Tuning a minibinder against a Kribbella ANTAR domain-containing protein

The starting design is a helical minibinder of 81 residues, and it finds no well-defined place to sit on its target, an ANTAR domain-containing protein from Kribbella. All structures here are computed, and every verdict on binding comes from those models rather than from measurement.

Target sequence: MAQELAEVGRLVDGDDVAAVLERFGRRVVATVADCSEAVIVVNSADGPEAVARTGSDEQDEATESALLAAMLEVAGPVSQVLTYAEPHRIRDTMTDPRWPRFSQAALAAGYRSTVWLPLPTSNDLGAAIGLFSAKPNAFDALSYDLVLLFTLHAGVAFDNVQLFTDSRSLIEQLQTALGTRTVIGQAQGIVMRRYGVSADIAQVILARGSQNSNTKLRIVAGDLVKAQEQGSLVTALRRYGLGSGPADAGDEPVGSYA

Starting binder sequence: SEEERRIREMEEAIDELIEKLAEFFREHEGEEITDDLFRDFLDDAFDEFLEKYPDASDEAIDYYESILDKTFKLVKKLRKL

The predicted pose of the binder on its target:
Amino acid sequence: MAQELAEVGRLVDGDDVAAVLERFGRRVVATVADCSEAVIVVNSADGPEAVARTGSDEQDEATESALLAAMLEVAGPVSQVLTYAEPHRIRDTMTDPRWPRFSQAALAAGYRSTVWLPLPTSNDLGAAIGLFSAKPNAFDALSYDLVLLFTLHAGVAFDNVQLFTDSRSLIEQLQTALGTRTVIGQAQGIVMRRYGVSADIAQVILARGSQNSNTKLRIVAGDLVKAQEQGSLVTALRRYGLGSGPADAGDEPVGSYA
Amino acid sequence: SEEERRIREMEEAIDELIEKLAEFFREHEGEEITDDLFRDFLDDAFDEFLEKYPDASDEAIDYYESILDKTFKLVKKLRKL
């Protein structure tokens, strides 16, 4: 168990800190009884930001966004942990009176109990991990020894990225990586539908567009998502050299721009 | 690069600390761990770090010591939770 936790926190190639933190969160959820979700929040000059969430593939985006917003409010358990390094436990979101907006958002997301813990990092601004459960009182018997080992390893992984890069840019890199995974998935879906190809082939097409235009993949993906929303997808595809699709018979998509 | 090597060495040092912490908590399972007992453990861990990494930079030493201090403070707070 401790050996498995130690392995989760190790950096792989240094470029994938968001994936390391997400794996860490998933291991916490798998290890801590009745834990349904883990969230890591870091403080920054612009305020606190969530940098890893275990989430599920079947997410109600509105509910998740509302809980995230409540987590980041000044009046809440997360702000207390980030500011004072004091752990906080809400035994029942239905009855705890301290932070009604936070408790209401957590309850609406189906969570009846939560605990928030400081991460031991060198970052003066602070970091925290939150655990959520659908059951009240789920964290009364929590093994703090185990959670301490998790938080220590996550804090060191976070600090190690800081040694490679400016500390302010770390939070931006983590937020970009989290957003990049979402927007690349959306762009894959657009390409799959447009050209009738598998997800693997759509990824190859997007990577080709990135290479052909010397433009980062997330930027290409973001432009395609925006263009789909704005009805200008054909123009965006042509900009990245994707207008003909993958080895298609050279035909332009129906509705080619004139 | 030299920075990548320093990061790997610190990762190894922290892995060793985590193993020592896991063993410490296992050995004291079901017992009260006083502040003095835990501080002695962490002091021993610091001494072992200095012996194993005699070429550690001042920055690496300061970082490791800060991790121990934050670990001590966190454990103290978790016991009140």

Each mutant is compared with the baseline, the best design so far.

What does E4N+L78N+L81Y do? Binder Glu4 lies in the first helix, Leu78 in the third and Leu81 at the tail, none with a reliable partner. Predicted affinity is lower. The mutant's placement is also uncertain, so contacts cannot explain the drop, and the start remains the baseline.

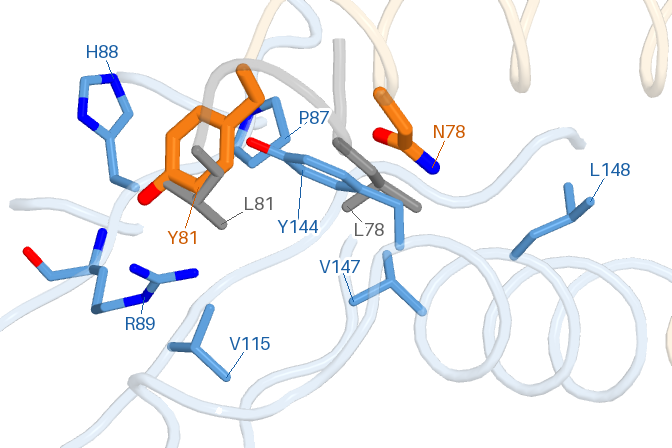
L81Y and L78N near target Pro87, Arg89 and Tyr144, with old side chains gray, new ones orange and target residues blue. These views use one predicted model apiece and draw its polar contacts as dashes; the text follows the consensus of the predictions, so the two can differ.

How about I7L+K70N+K77R? Binder Ile7, in the first helix, and Lys70 and Lys77, in the third, likewise have no dependable contacts. Predicted affinity is essentially unchanged. The binder still fails to settle, and the baseline stays.

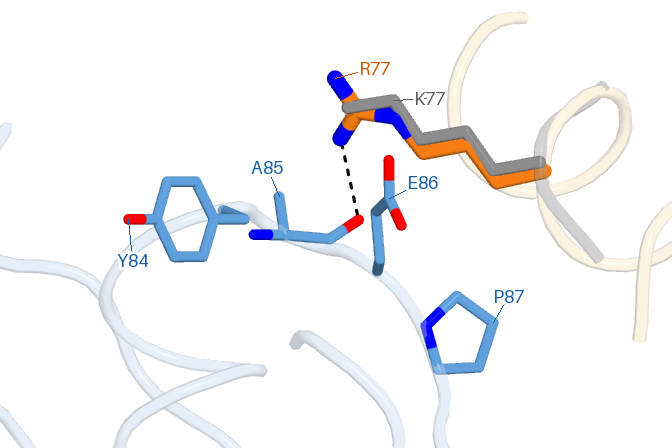
K77R near target Tyr84 through Pro87, with the old binder laid onto the new pose.

What follows from E4N+I18M+F25L, all in the first helix of the unplaced binder? The predicted effect is negative, and the mutant is dropped. No trustworthy pose emerges to show why. Both unfavorable mutants so far share E4N, but neither isolates it.

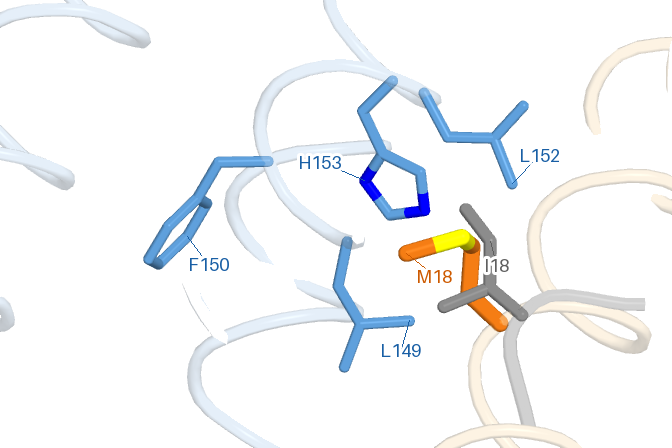
I18M near target Leu149, Leu152 and His153.

What happens with E3R+M10N+E16D, also in the first helix, where the old residues have no established contacts? Predicted affinity is far higher, and this becomes the baseline. The binder now has a defined pose, with its first and third helices against the target. Its Arg3 rests on target Phe164, its Asn10 hydrogen-bonds to target Asn160, and its Asp16 has no steady partner. Pairing the two asparagine amides may help align the helix, though the credit cannot be divided among the replacements.

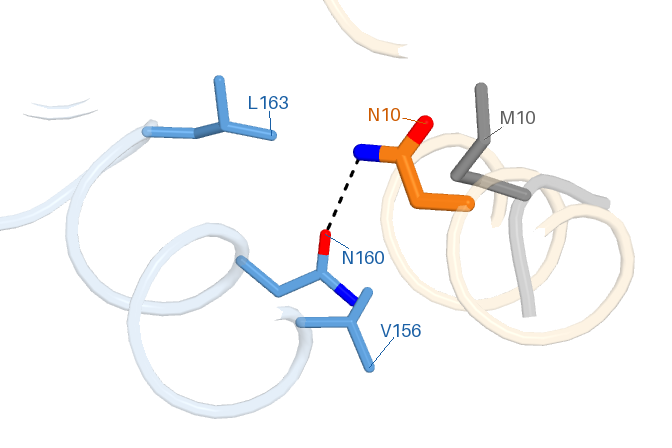
M10N near target Val156, Asn160 and Leu163.

How does R3W+F25I+S66N fare? Binder Arg3 lies on target Phe164, Phe25 on target Tyr144 and Leu148, and Ser66 grazes target Ser122. The combination is computed to be strongly unfavorable and is discarded. Trp3 keeps target Phe164 and Asn66 bonds to the target Ser122 backbone, but Ile25 meets target Asp145 instead of its hydrophobic partners. The binder's Ile7 backbone also loses a hydrogen bond to target Asn160. Giving up the aromatic ring's packing at position 25 plausibly contributes.

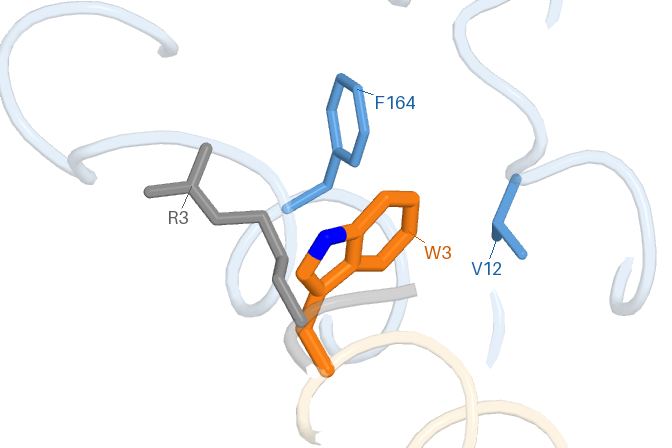
R3W near target Val12 and Phe164.

What does K77G do alone? Binder Lys77 hydrogen-bonds to the backbone of target Tyr84 and Ala85 and lies against target Glu86 and Pro87. The mutant is expected to be a stronger binder and takes over as baseline. Gly77 only brushes target Pro87, while binder Ile67 gains contact with target Pro120. Lost hydrogen bonds do not explain a gain, but removing the long side chain may let the third helix settle more comfortably.

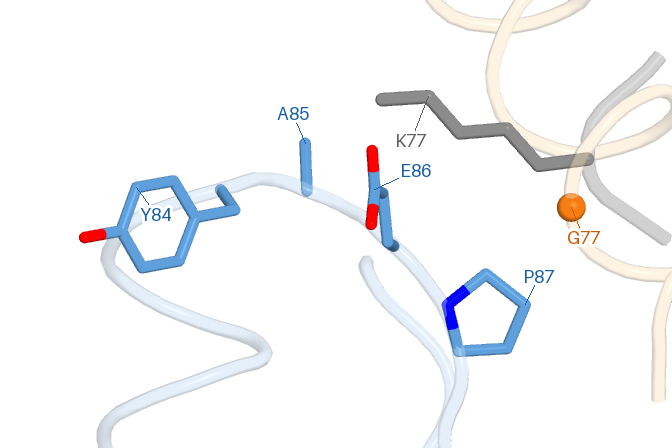
K77G beside target Tyr84, Ala85, Glu86 and Pro87.

What about K70H+G77Y+L78W? Binder Lys70 lies on target Pro120 and bonds to the target Thr121 backbone, Gly77 skims target Pro87, and Leu78 nestles among target Pro87, Tyr144 and Val147. Predicted affinity is much lower, so the baseline holds. His70 bonds to the target Pro118 backbone instead, Tyr77 covers target Glu86 and Pro87, and Trp78 additionally reaches target Val115, Leu117 and Leu142. Yet binder Ile7 and Asn10 lose their bonds to target Asn160. Bulk at one end may lever the other end out of position.

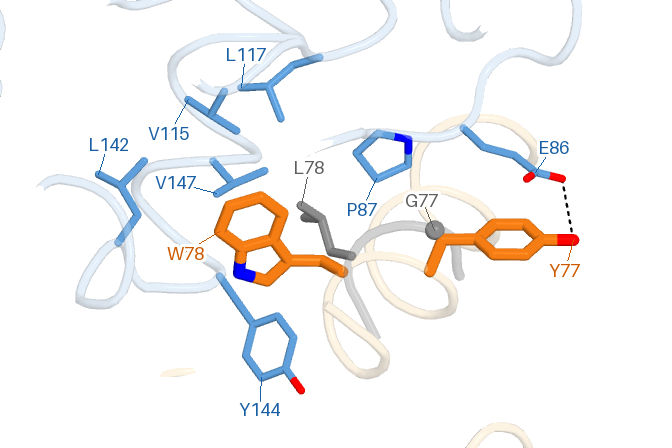
L78W and G77Y near target Glu86, Pro87, Leu117 and Tyr144.

Does R79K matter, given that binder Arg79 leans on target Tyr144? The predicted effect is neutral, and the baseline keeps arginine. Lys79 leans on the same ring, suggesting that either long, positively charged side chain serves.

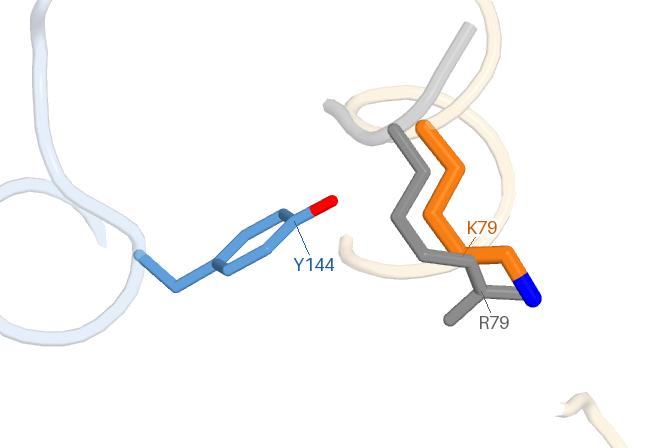
R79K beside target Tyr144.

What comes of E11M+L21R+L74F? Binder Glu11 grazes target Val156 and Asn160, Leu21 touches target Leu148, and Leu74 sits among target Pro118, Pro120 and Leu148. The predicted effect is strongly negative, and the mutant is set aside. It no longer has a reliable pose. A charge and a larger ring beside hydrophobic target Leu148 are plausible causes, but no contacts can confirm this.

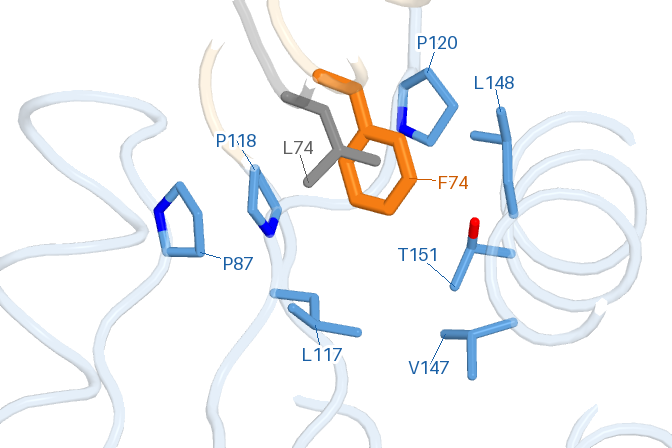
L74F near target Pro118, Pro120 and Leu148.

Where does R3Q+E4Y+R79K lead? Binder Arg3 rests on target Phe164, Glu4 has no lasting partner, and Arg79 meets target Tyr144. Predicted affinity stays about level, as does the baseline's sequence. Gln3 keeps target Phe164 and bonds to the target Leu163 backbone, Tyr4 joins it on the ring, and Lys79 retains target Tyr144. Extra contacts at this edge seem to add little, perhaps because it is exposed to water.

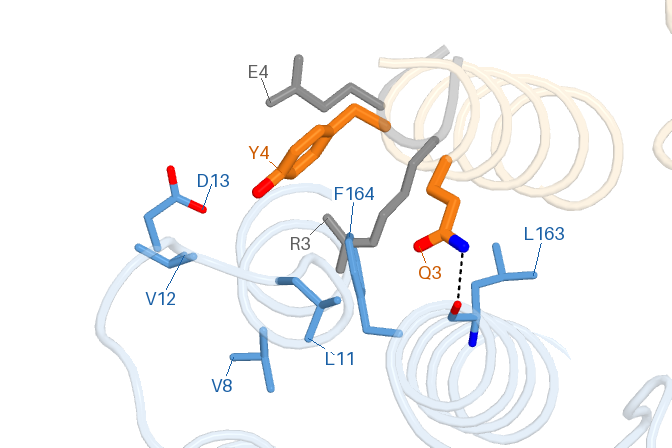
R3Q and E4Y near target Val12, Leu163 and Phe164.

How does E11Q+I67E+L78I compare? Binder Glu11 skims target Val156 and Asn160, Ile67 lies on target Pro120 and Thr121, and Leu78 contacts target Pro87, Tyr144 and Val147. The mutant is expected to be a much weaker binder and is not kept. Gln11 behaves like its predecessor, but Glu67 comes close to target Asp159, where the negative charges probably repel. Ile78 keeps target Tyr144 while shifting toward target Leu117 and Leu148, and the bonds to target Asn160 disappear.

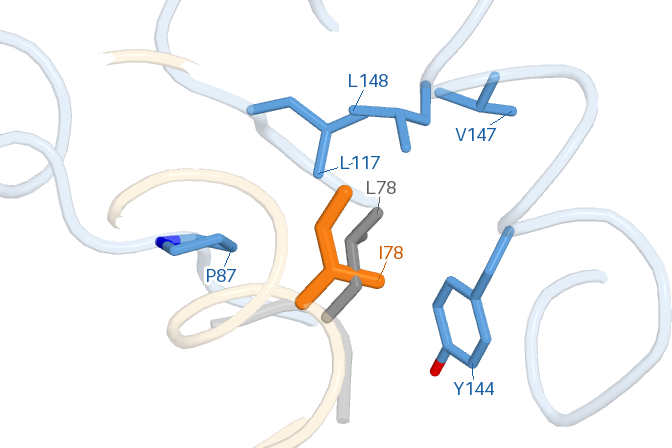
L78I among target Pro87, Leu117, Tyr144, Val147 and Leu148.

What is the effect of N10M+A22R+Y63E? Binder Asn10 bonds to target Asn160, and Ala22 grazes target Asp145. Binder Tyr63 lies against target Ser122, Val156 and Asp159, hydrogen-bonding to the aspartate. Predicted affinity falls sharply, leaving the baseline in place. Met10 has no steady contact, Arg22 still only grazes target Asp145, and Glu63 puts a like charge beside target Asp159. Losing polar pairings while adding repulsion is the likely explanation.

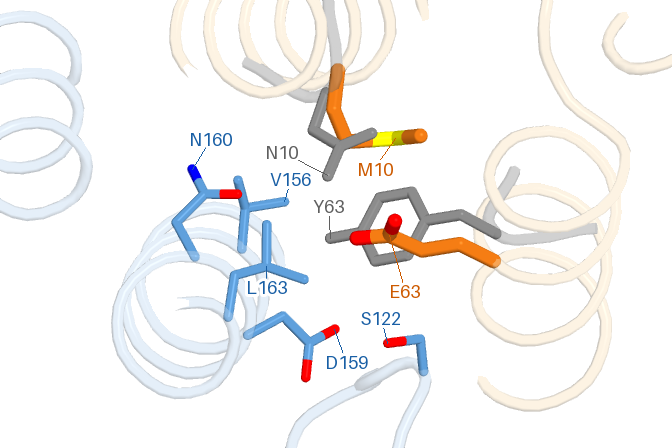
Y63E and N10M near target Ser122, Asp159 and Asn160.

What does R8K+L21G+L74F bring? Binder Arg8 has no regular partner, whereas Leu21 and Leu74 share target Leu148, with Leu74 also touching target Pro118 and Pro120. This set is computed to be highly unfavorable and is left behind. Lys8 remains free, Gly21 hardly reaches target Leu148, and Phe74 leaves it and target Pro120 while picking up target Leu117, Val147 and Thr151. Binder Val75 loses target Leu148 too. Disrupted hydrophobic packing would fit both mutants carrying L74F, although each also replaces Leu21.

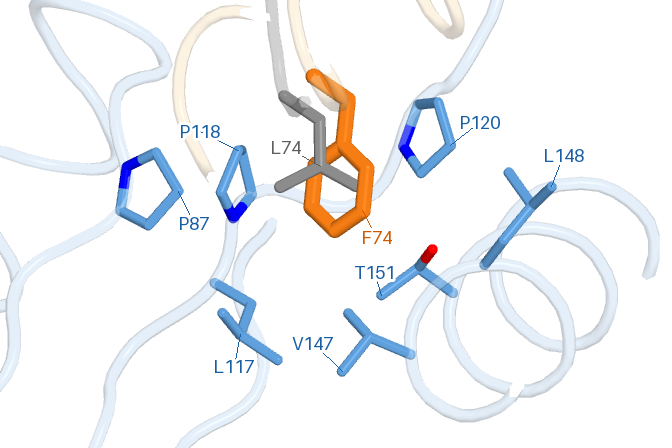
L74F near target Leu117, Pro118, Val147, Leu148 and Thr151.

What happens with I14V+D15E+L81I? Binder Ile14 sits on target Leu152 and Val156, and Asp15 bonds to target His153. Binder Leu81 touches target Pro87, His88 and Arg89, with its backbone bonded to the arginine. The predicted effect is positive, making this the baseline. Val14 keeps its partners, the longer Glu15 both bonds to and lies against target His153, and Ile81 gives up only target His88. Binder Lys73 now engages target Tyr84 and Ala85, and Leu74 reaches target Pro87, though Ile67 leaves target Pro120. These modest changes may improve the fit together.

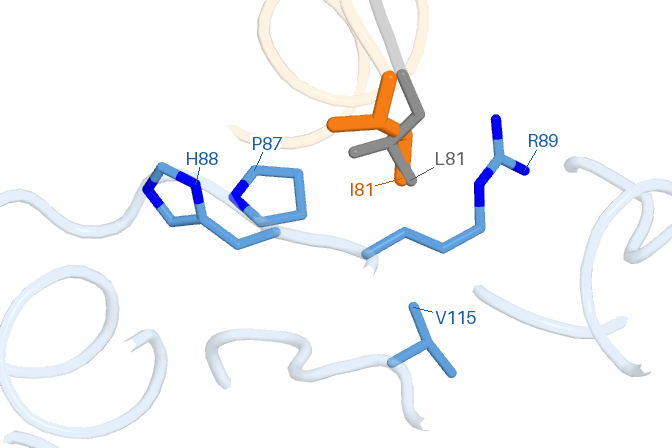
L81I near target Pro87, His88, Arg89 and Val115.

How does I7V+E15P+I18V turn out? Binder Ile7 touches target Gly9, Asn160 and Phe164, Glu15 pairs with target His153, and Ile18 spans target Leu149, Leu152 and His153. Predicted affinity is far lower, and the mutant is not adopted. The shorter Val7 and Val18 lose target Gly9 and His153 respectively. Pro15 touches that histidine without bonding, and binder Asn10 loses its bond to target Asn160. Proline probably also distorts the helix, since it cannot donate a backbone hydrogen bond.

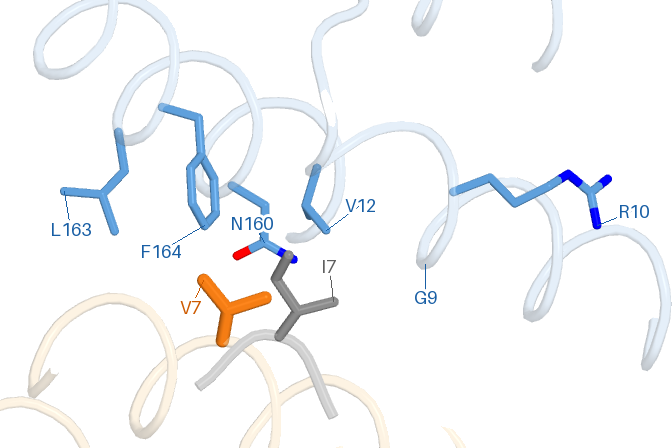
I7V near target Gly9, Asn160 and Phe164.

The best design overall carries E3R+M10N+E16D+K77G+I14V+D15E+L81I. Its modelled interface is well defined, and its predicted affinity is far higher than the start's.

Final binder sequence: SERERRIRENEEAVEDLIEKLAEFFREHEGEEITDDLFRDFLDDAFDEFLEKYPDASDEAIDYYESILDKTFKLVKGLRKI

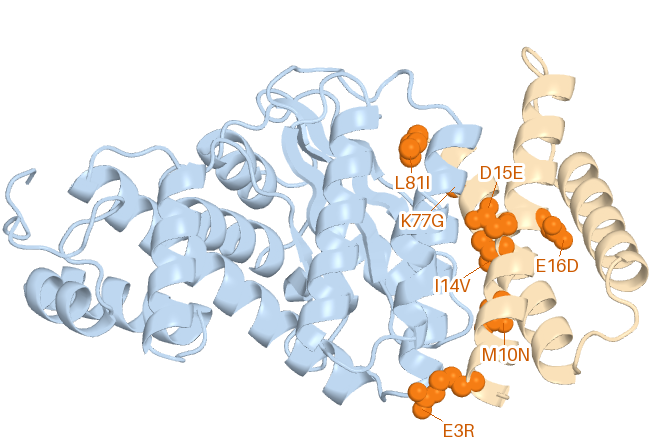
The final complex, with the target pale blue, the binder pale orange and side chains that differ from the start as orange spheres.

The predictions favor a hydrophobic face along target Tyr144, Leu148, Leu149, Leu152 and Val156, supplied by binder Val14, Leu17, Ile18, Leu21, Phe25, Leu74, Val75 and Leu78. The leucines at 74 and 78 also reach target Pro87, as does Ile81. Around this face they favor matched polar groups: binder Asn10 for target Asn160, Glu15 for target His153, Tyr63 for target Asp159, and Lys70 and Lys73 for the target's loop backbones. Binder Ile7 covers the far end at target Phe164. Glycine is favored over lysine at binder position 77, the only gain traced to a single replacement, while position 79 accepts arginine or lysine and position 3 appears to tolerate glutamine.

The predictions argue against acidic residues at binder positions 63 and 67, charge or glycine at 21, large rings at 74, 77 and 78, and proline within the first helix. These warnings come from combined replacements, so each is an inference. In these models, extra contacts matter less than keeping the hydrophobic face and its polar pairings aligned.